# Fitting a minibinder to a phage head completion protein

A tryptophan on a strand, with arginines close by, is the most distinctive residue of this site on the target, a phage head completion protein from Streptomycetaceae. All structures and binding effects here were computed, not measured, and may be mistaken.

Target sequence: MPRHFTDFVEVYRAEIVADAYTKKRDWDDAVKVWAGSASVQPASTTEADSQERETTDIHITVFLPPTANVDSTDRLVVDGITYEVRSEPRIWRQGSLAHIYLRARRVRR

Starting binder: PSYEEAEFIAMIMIGESFEKYPDITDEQQDDIFNHIMDYYDEHGLEDESEEELKELFLKLIAEYMEENQ

A model of the two together, with the target as the first chain:
Amino acid sequence: MPRHFTDFVEVYRAEIVADAYTKKRDWDDAVKVWAGSASVQPASTTEADSQERETTDIHITVFLPPTANVDSTDRLVVDGITYEVRSEPRIWRQGSLAHIYLRARRVRR
Amino acid sequence: PSYEEAEFIAMIMIGESFEKYPDITDEQQDDIFNHIMDYYDEHGLEDESEEELKELFLKLIAEYMEENQ
Repeated sequence: MPRHFTDFVEVYRAEIVADAYTKKRDWDDAVKVWAGSASVQPASTTEADSQERETTDIHITVFLPPTANVDSTDRLVVDGITYEVRSEPRIWRQGSLAHIYLRARRVRR
Repeated sequence: PSYEEAEFIAMIMIGESFEKYPDITDEQQDDIFNHIMDYYDEHGLEDESEEELKELFLKLIAEYMEENQ
């Protein structure tokens, strides 16, 4: 599978910063927790299911090496575009095909 | 597509099927993958297009899930 992983993906993780009134993730100080070769595929069902959302709801499917450091709260950067993880990462342990599967949605900022 | 390319296509199609079959187990994923690749070898599908393989593999996944639920 590594020879088919021709995309480059960075994984960023932000900590929750809380004060008396708010809790939110601090993406300005996010830490890159992983980077490496991966496979990024367009999510092929978006045009039919996204008619009501118009043109800006871009999803991708991402296949990562099984050793990648990713969780469901992370963001990914691919070619300078930031995506938020939208699914629980699923680890598939089939021999030479071992990988992590997830879906992500472009961050609208 | 070559055998190696077909393996990658099968991986993609099985991964995408999680949306339709959220209860699919790791064992079922392995079984489906092996069945798909056996089917590819038995029918000599090297000359099919990537899109034709995607459609076929999706169909094989659906058939497996119907027979094993």

In the starting model, the 69-residue binder surrounded that tryptophan, Trp92, with Ile14 from helix 1 and Gln29, Asp30 and Phe33 from helix 2. Helix 1 also ran from the target's Arg3, past Phe63, to Tyr101. Each step changed the best design so far, called the incumbent.

## Step 1: Glu7Val, Phe8His, Glu19Lys

These changes made the binder's predicted binding worse, leaving no reliable pose. Its Phe8 had rested against target His4, Phe5 and Ser39, and its Glu19 had formed a salt bridge with Arg103. Histidine may have packed less well, while lysine may have repelled the arginine.

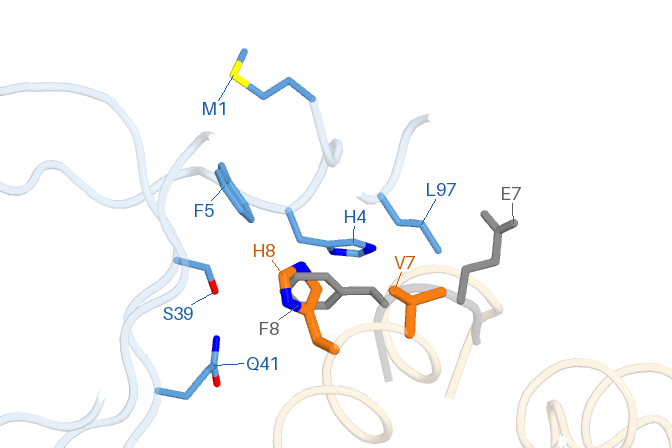
Phe8His and Glu7Val near target His4, Phe5 and Leu97, with old side chains gray, new ones orange and target residues blue. Here and below, any dashes link polar atoms that lie close in one sampled model; some don't hold up in repeat predictions, and the text doesn't count them.

## Step 2: Phe18Tyr, Gln29Lys

In this variant, predicted recognition of the target was better, and it became the incumbent. Binder Tyr18 kept the old ring's contact with target Arg90 and also reached Tyr101. Lys29 lay against Trp92 as glutamine had, but brought a positive charge near Arg90. The added aromatic contact perhaps outweighed that repulsion.

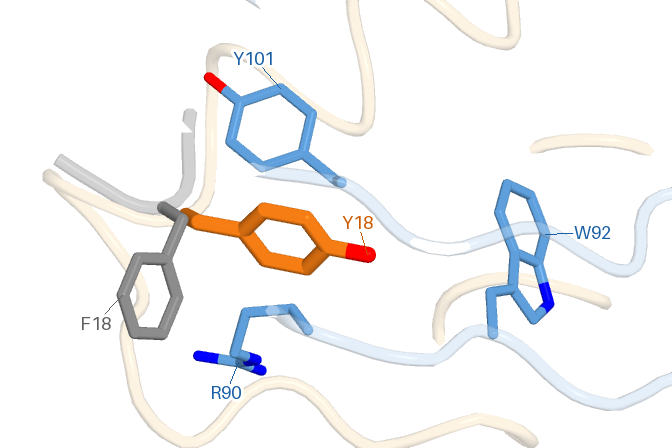
Phe18Tyr with target Arg90, Trp92 and Tyr101.

## Step 3: Glu16Tyr, Asp26Tyr, Lys29Tyr

My read on this trio was a probable loss in predicted affinity. Binder Tyr16 and Tyr26 hydrogen-bonded to the target backbone at Pro42 and Ile91, respectively. However, Tyr29 left Trp92 for His99, binder Ile14 also lost Trp92, and contacts with target Met1 and His4 disappeared. The bulky rings may have shifted the whole binder.

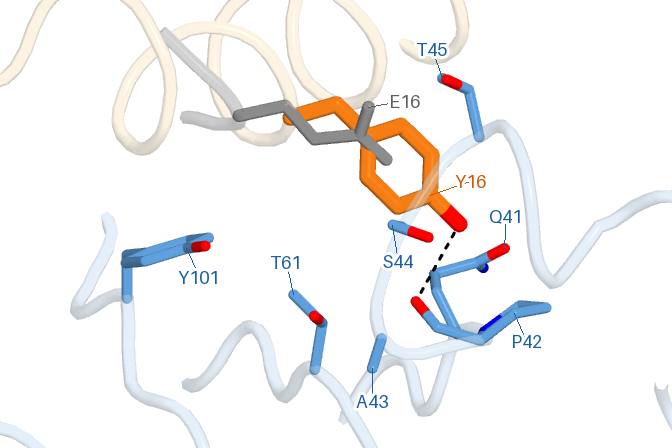
Glu16Tyr with target Pro42, Ala43, Ser44 and Thr45.

## Step 4: Ile12Asp, Gly15Asp, Tyr18Phe

When these changes were modeled, the complex was greatly destabilized and its geometry became uncertain. Binder Ile12 had covered target Gln41 and Phe63, and the Gly15 backbone had hydrogen-bonded to Tyr101. Burying carboxylates in such close quarters was probably costly, since they must shed water.

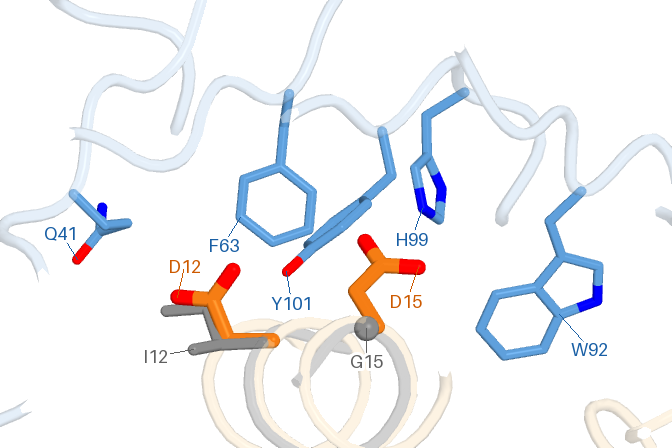
Ile12Asp and Gly15Asp laid onto the earlier pose, near target Gln41, Phe63 and Tyr101.

## Step 5: Glu7Ile, Ile14Phe, Tyr18Glu

This set made computed binding far worse. Binder positions 7, 14 and 18 had touched target Met1, Trp92 and the Arg90/Tyr101 pair, respectively. Losing the ring at 18 may have mattered, but the variant could not be placed well enough to tell.

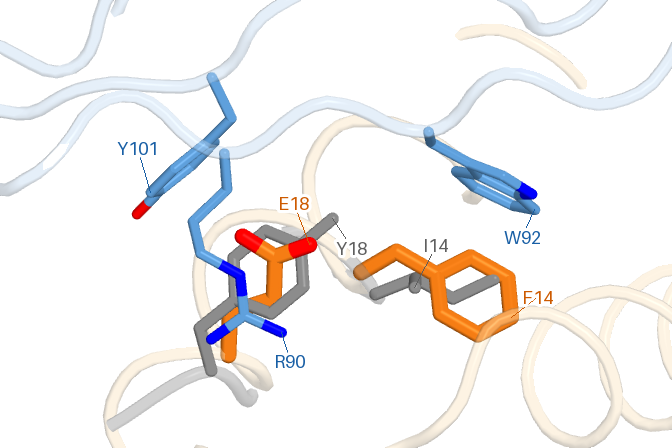
Tyr18Glu and Ile14Phe laid onto the earlier pose, near target Arg90, Trp92 and Tyr101.

## Step 6: Glu7Asp, Phe8Tyr, Asp26Gln

Predicted recognition was far poorer in this variant. Binder Glu7 and Phe8 had both met target Met1, while Asp26 had leaned on Trp92 and Gln94. No dependable pose emerged, and the old contacts did not explain why such mild changes cost so much.

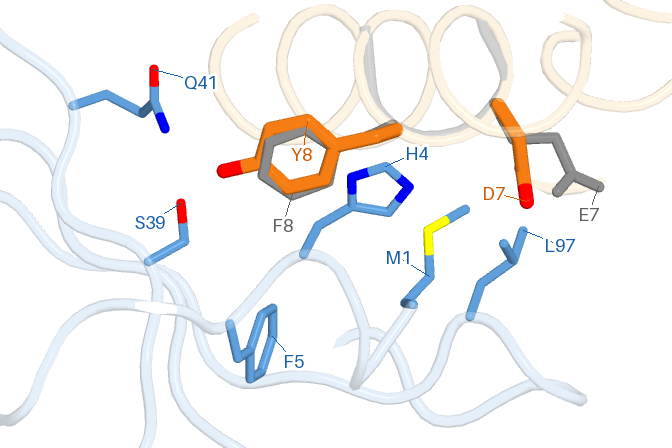
Phe8Tyr and Glu7Asp laid onto the earlier pose, near target Met1, His4 and Ser39.

## Step 7: Tyr18Phe, Asp26Glu, Lys29Ala

The prediction here read as a probable loss in affinity. Binder Phe18 still met target Arg90 and Tyr101, Glu26 and Ala29 still met Trp92, and Glu26 traded Gln94 for a hydrogen bond to the Arg93 backbone. Farther away, binder Glu4 lost its backbone hydrogen bond to His4. No single cause stood out.

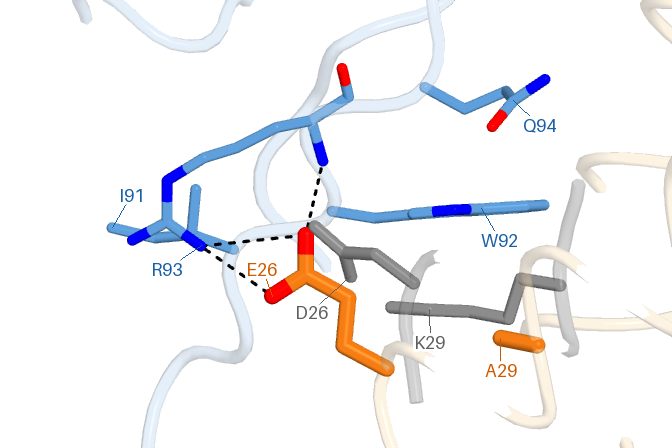
Asp26Glu and Lys29Ala with target Trp92, Arg93 and Gln94.

## Step 8: Phe8Tyr, Ile14Phe, Ile24Met

With these changes, the modeled complex was greatly stabilized, and all were carried forward. Binder Tyr8 gave up target Phe5 but hydrogen-bonded to Ser39 and Gln41, polar partners suited to its hydroxyl. Phe14 spanned Trp92 and Leu97, where isoleucine had met only Trp92. Loop position 24, formerly grazing Arg90, made no lasting contact.

Elsewhere, binder Met11 picked up Phe5, Tyr18 hydrogen-bonded to His99, and the Lys29 charge no longer sat near Arg90, although Glu4 and Asp30 each lost a contact. Phe8Tyr and Ile14Phe had both appeared in losing sets, so a combination's failure need not condemn each member.

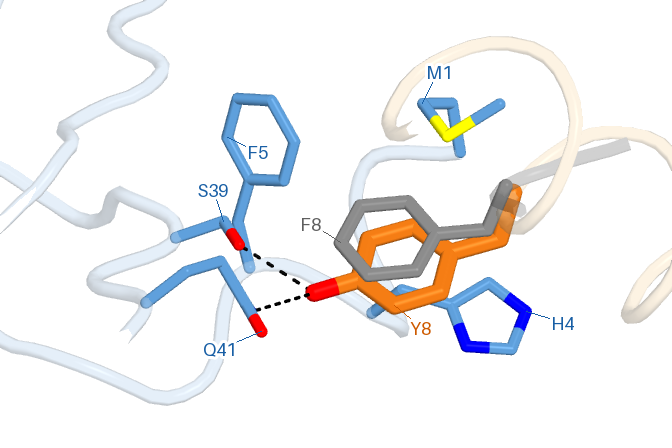
Phe8Tyr with target Met1, His4, Phe5, Ser39 and Gln41.

## Step 9: Tyr8Glu, Ala10Val, Met11Lys

These changes made predicted binding far worse, with no convincing placement. Binder Met11 had nestled among target Phe5, Phe63, Leu97 and His99, while Ala10 had only brushed Leu97. Lysine probably suited that largely nonpolar patch poorly, and glutamate removed the ring at 8.

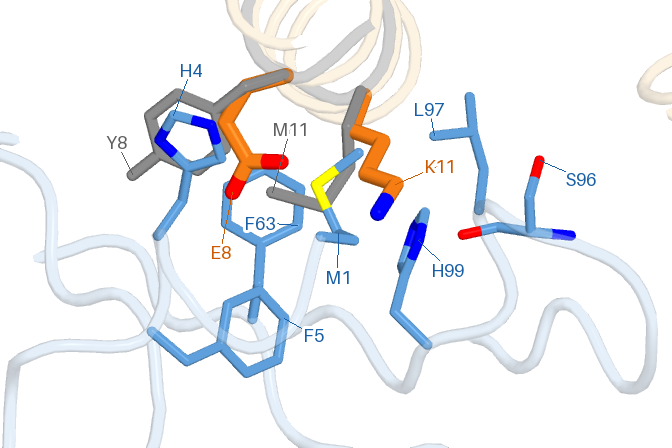
Met11Lys and Tyr8Glu laid onto the earlier pose, near target Phe5, Phe63, Leu97 and His99.

## Step 10: Glu19Asp, Lys59Glu, Ala62Asp

Predicted recognition was intact but no better, so the incumbent stayed. Binder Asp19 formed a salt bridge with target Arg103, which Glu19 no longer held, while positions 59 and 62 on helix 3 remained out of contact. Exposed salt bridges often add little because water competes for both partners.

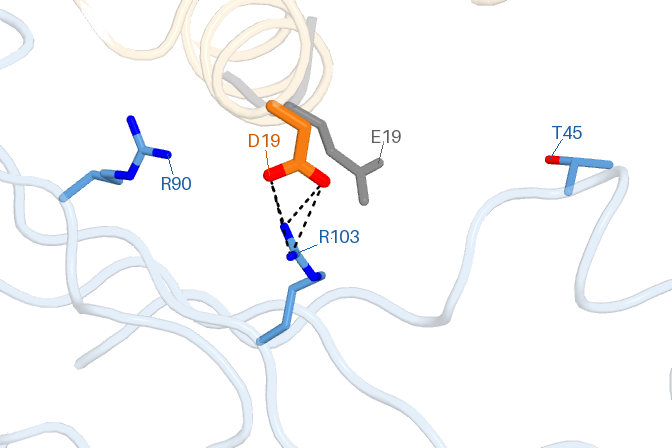
Glu19Asp with target Thr45, Arg90 and Arg103.

## Step 11: Glu7Leu, Glu16Gly, Lys29Asp

I read this set as a large loss in predicted affinity, and the pose was unresolved. Binder Glu7 and Glu16 had only skimmed the target, but Lys29 had lain against Trp92. Aspartate lacks lysine's long hydrocarbon stem, and glycine may have loosened helix 1.

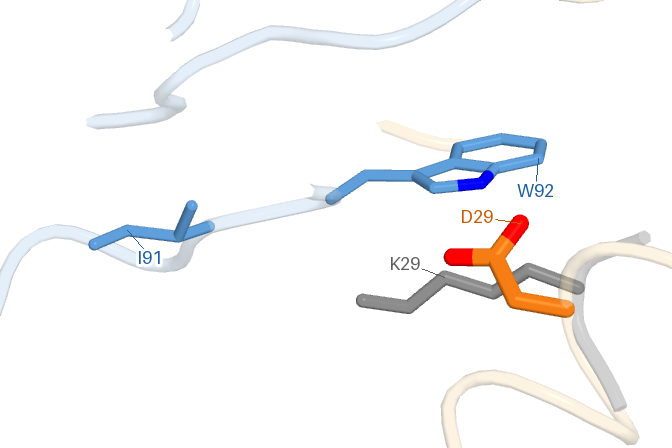
Lys29Asp laid onto the earlier pose, near target Ile91 and Trp92.

## Step 12: Glu4Trp, Pro22Trp, Lys29Ala

Modeling these changes left the complex greatly destabilized, without a settled arrangement. Binder Glu4 had formed a salt bridge with target Arg3, the Pro22 backbone had hydrogen-bonded to Arg90, and Lys29 had flanked Trp92. The changes removed that charge pair and may have reshaped the loop.

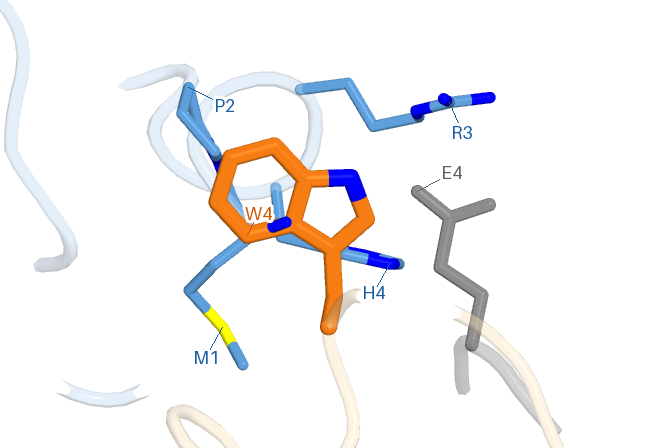
Glu4Trp laid onto the earlier pose, near target Met1, Pro2, Arg3 and His4.

## Step 13: Phe14Ile, Asp26Asn

This pair made computed binding far worse and the pose unreliable. Binder Phe14 and Asp26 had both bordered target Trp92, with Asp26 also hydrogen-bonding to the Arg93 backbone. A smaller side chain at 14 and a neutral one at 26 plausibly loosened that enclosure.

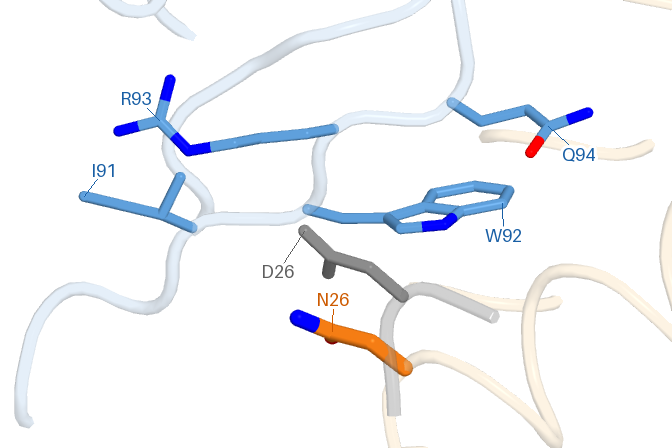
Asp26Asn with target Ile91, Trp92, Arg93 and Gln94.

## Step 14: Glu7Phe, Ile12Leu, Asp30Thr

In this variant, predicted recognition was far poorer, and no clear docking emerged. Binder Asp30 had hydrogen-bonded to target Trp92, which threonine may not have reached. Leucine branches differently from Ile12 and could have fitted Gln41 and Phe63 less well, while Glu7 had made only glancing contacts.

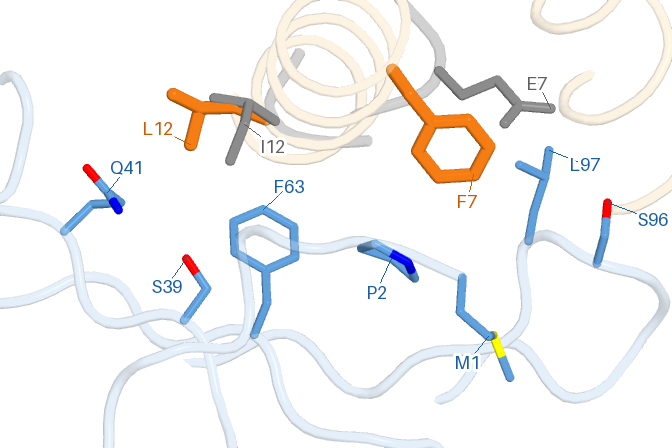
Ile12Leu and Glu7Phe with target Met1, Gln41, Phe63 and Leu97.

## Step 15: Asn34Lys, Ala62Asp

My read on these changes was probably no real difference in predicted affinity, and neither was kept. Both binder positions, on helices 2 and 3, lacked lasting target contact before and after.

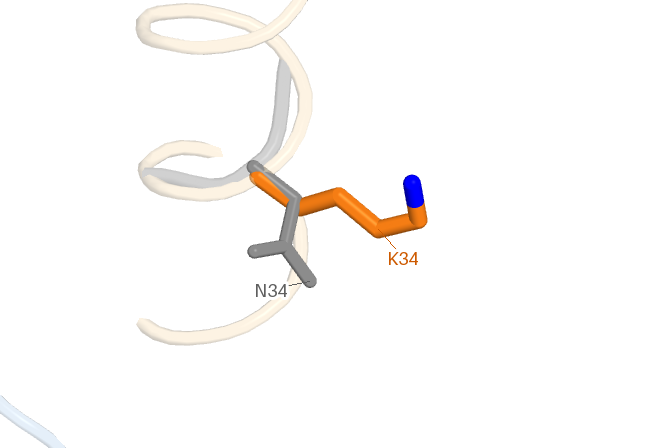
Asn34Lys, with no target residue close enough to draw.

## Step 16: Glu7Gln, Tyr18Phe

When this pair was modeled, the complex was greatly destabilized and could not be positioned reliably. Phenylalanine lacks the hydroxyl through which binder Tyr18 presumably bonded to target His99. That was a tempting explanation, but Glu7, though only lightly engaged, lost its charge at the same time.

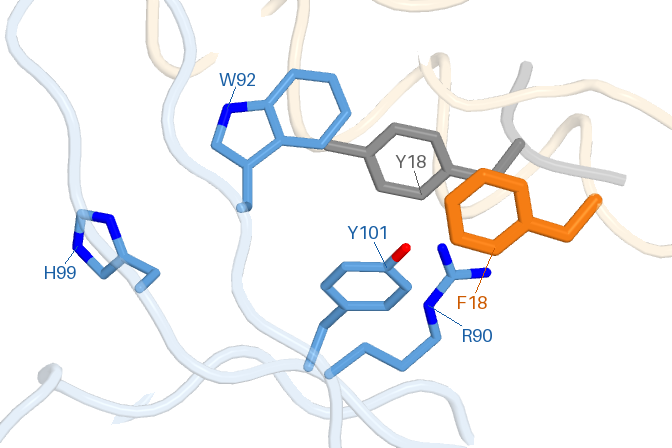
Tyr18Phe with target Arg90, Trp92, His99 and Tyr101.

## Step 17: Tyr3Lys, Asn34Lys, Lys59Glu

These changes made predicted binding better and gave a new incumbent. None of these binder positions steadily touched the target before or after, so contacts did not explain the gain. Asn34Lys and Lys59Glu had appeared in neutral sets, but Tyr3Lys was never tested alone.

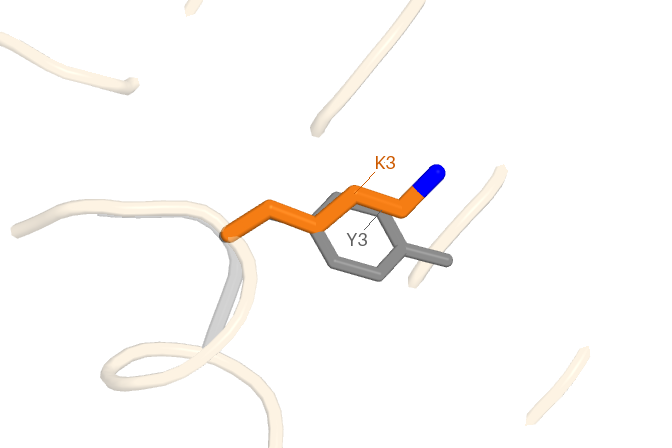
Tyr3Lys, with no target residue near enough to show.

## Step 18: Glu7Arg, Asp26Trp, Phe33Tyr

Predicted recognition was far poorer in this variant. Binder Trp26 gained target Gln94 and Gly95 but lost the Arg93 backbone bond, and Arg7 only grazed Met1. Target Trp92 gained binder Tyr18, yet lost contact with positions 14 and 33 and its hydrogen bond to Asp30. The new contacts apparently could not repay that disruption.

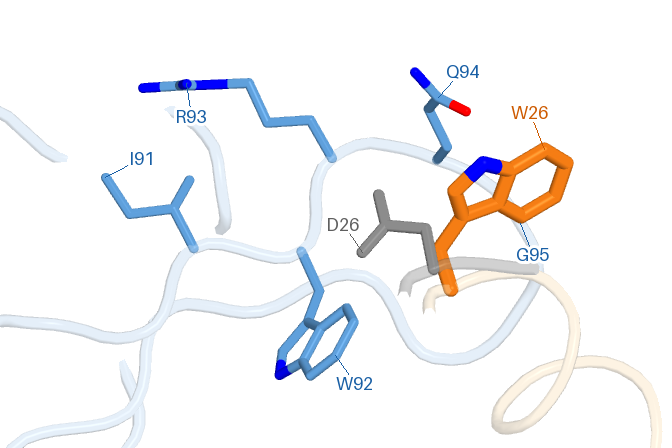
Asp26Trp with target Trp92, Arg93, Gln94 and Gly95.

## The final design

The best design came from step 17, with predicted binding far better than at the start. It carried Tyr3Lys, Phe8Tyr, Ile14Phe, Phe18Tyr, Ile24Met, Gln29Lys, Asn34Lys and Lys59Glu.

Final sequence: PSKEEAEYIAMIMFGESYEKYPDMTDEQKDDIFKHIMDYYDEHGLEDESEEELKELFLELIAEYMEENQ

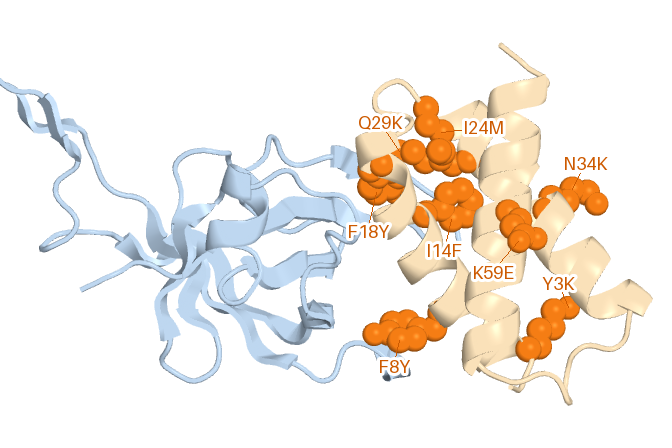
The final complex, with the target pale blue, the binder pale orange and side chains that differ from the start as orange spheres.

## What this target wants

The predictions favored enclosing target Trp92 with phenylalanines at binder positions 14 and 33, a long side chain at 29, and hydrogen-bonding aspartates at 26 and 30. Along helix 1, they favored tyrosines at 8 and 18, pairing ring contacts with hydrogen bonds to target Ser39, Gln41 and His99. The best model also kept nonpolar Met11 and Ile12 over target Phe63, tiny Gly15 beside Tyr101, and Glu4 near Arg3.

They disfavored sets that put charge at binder positions 8, 11, 12, 15 or 18, or added bulk at the expense of Trp92 contacts. Every set that replaced Glu7, Tyr18 or Asp26 also fared worse. Because changes always came in groups, each of these preferences remains an inference.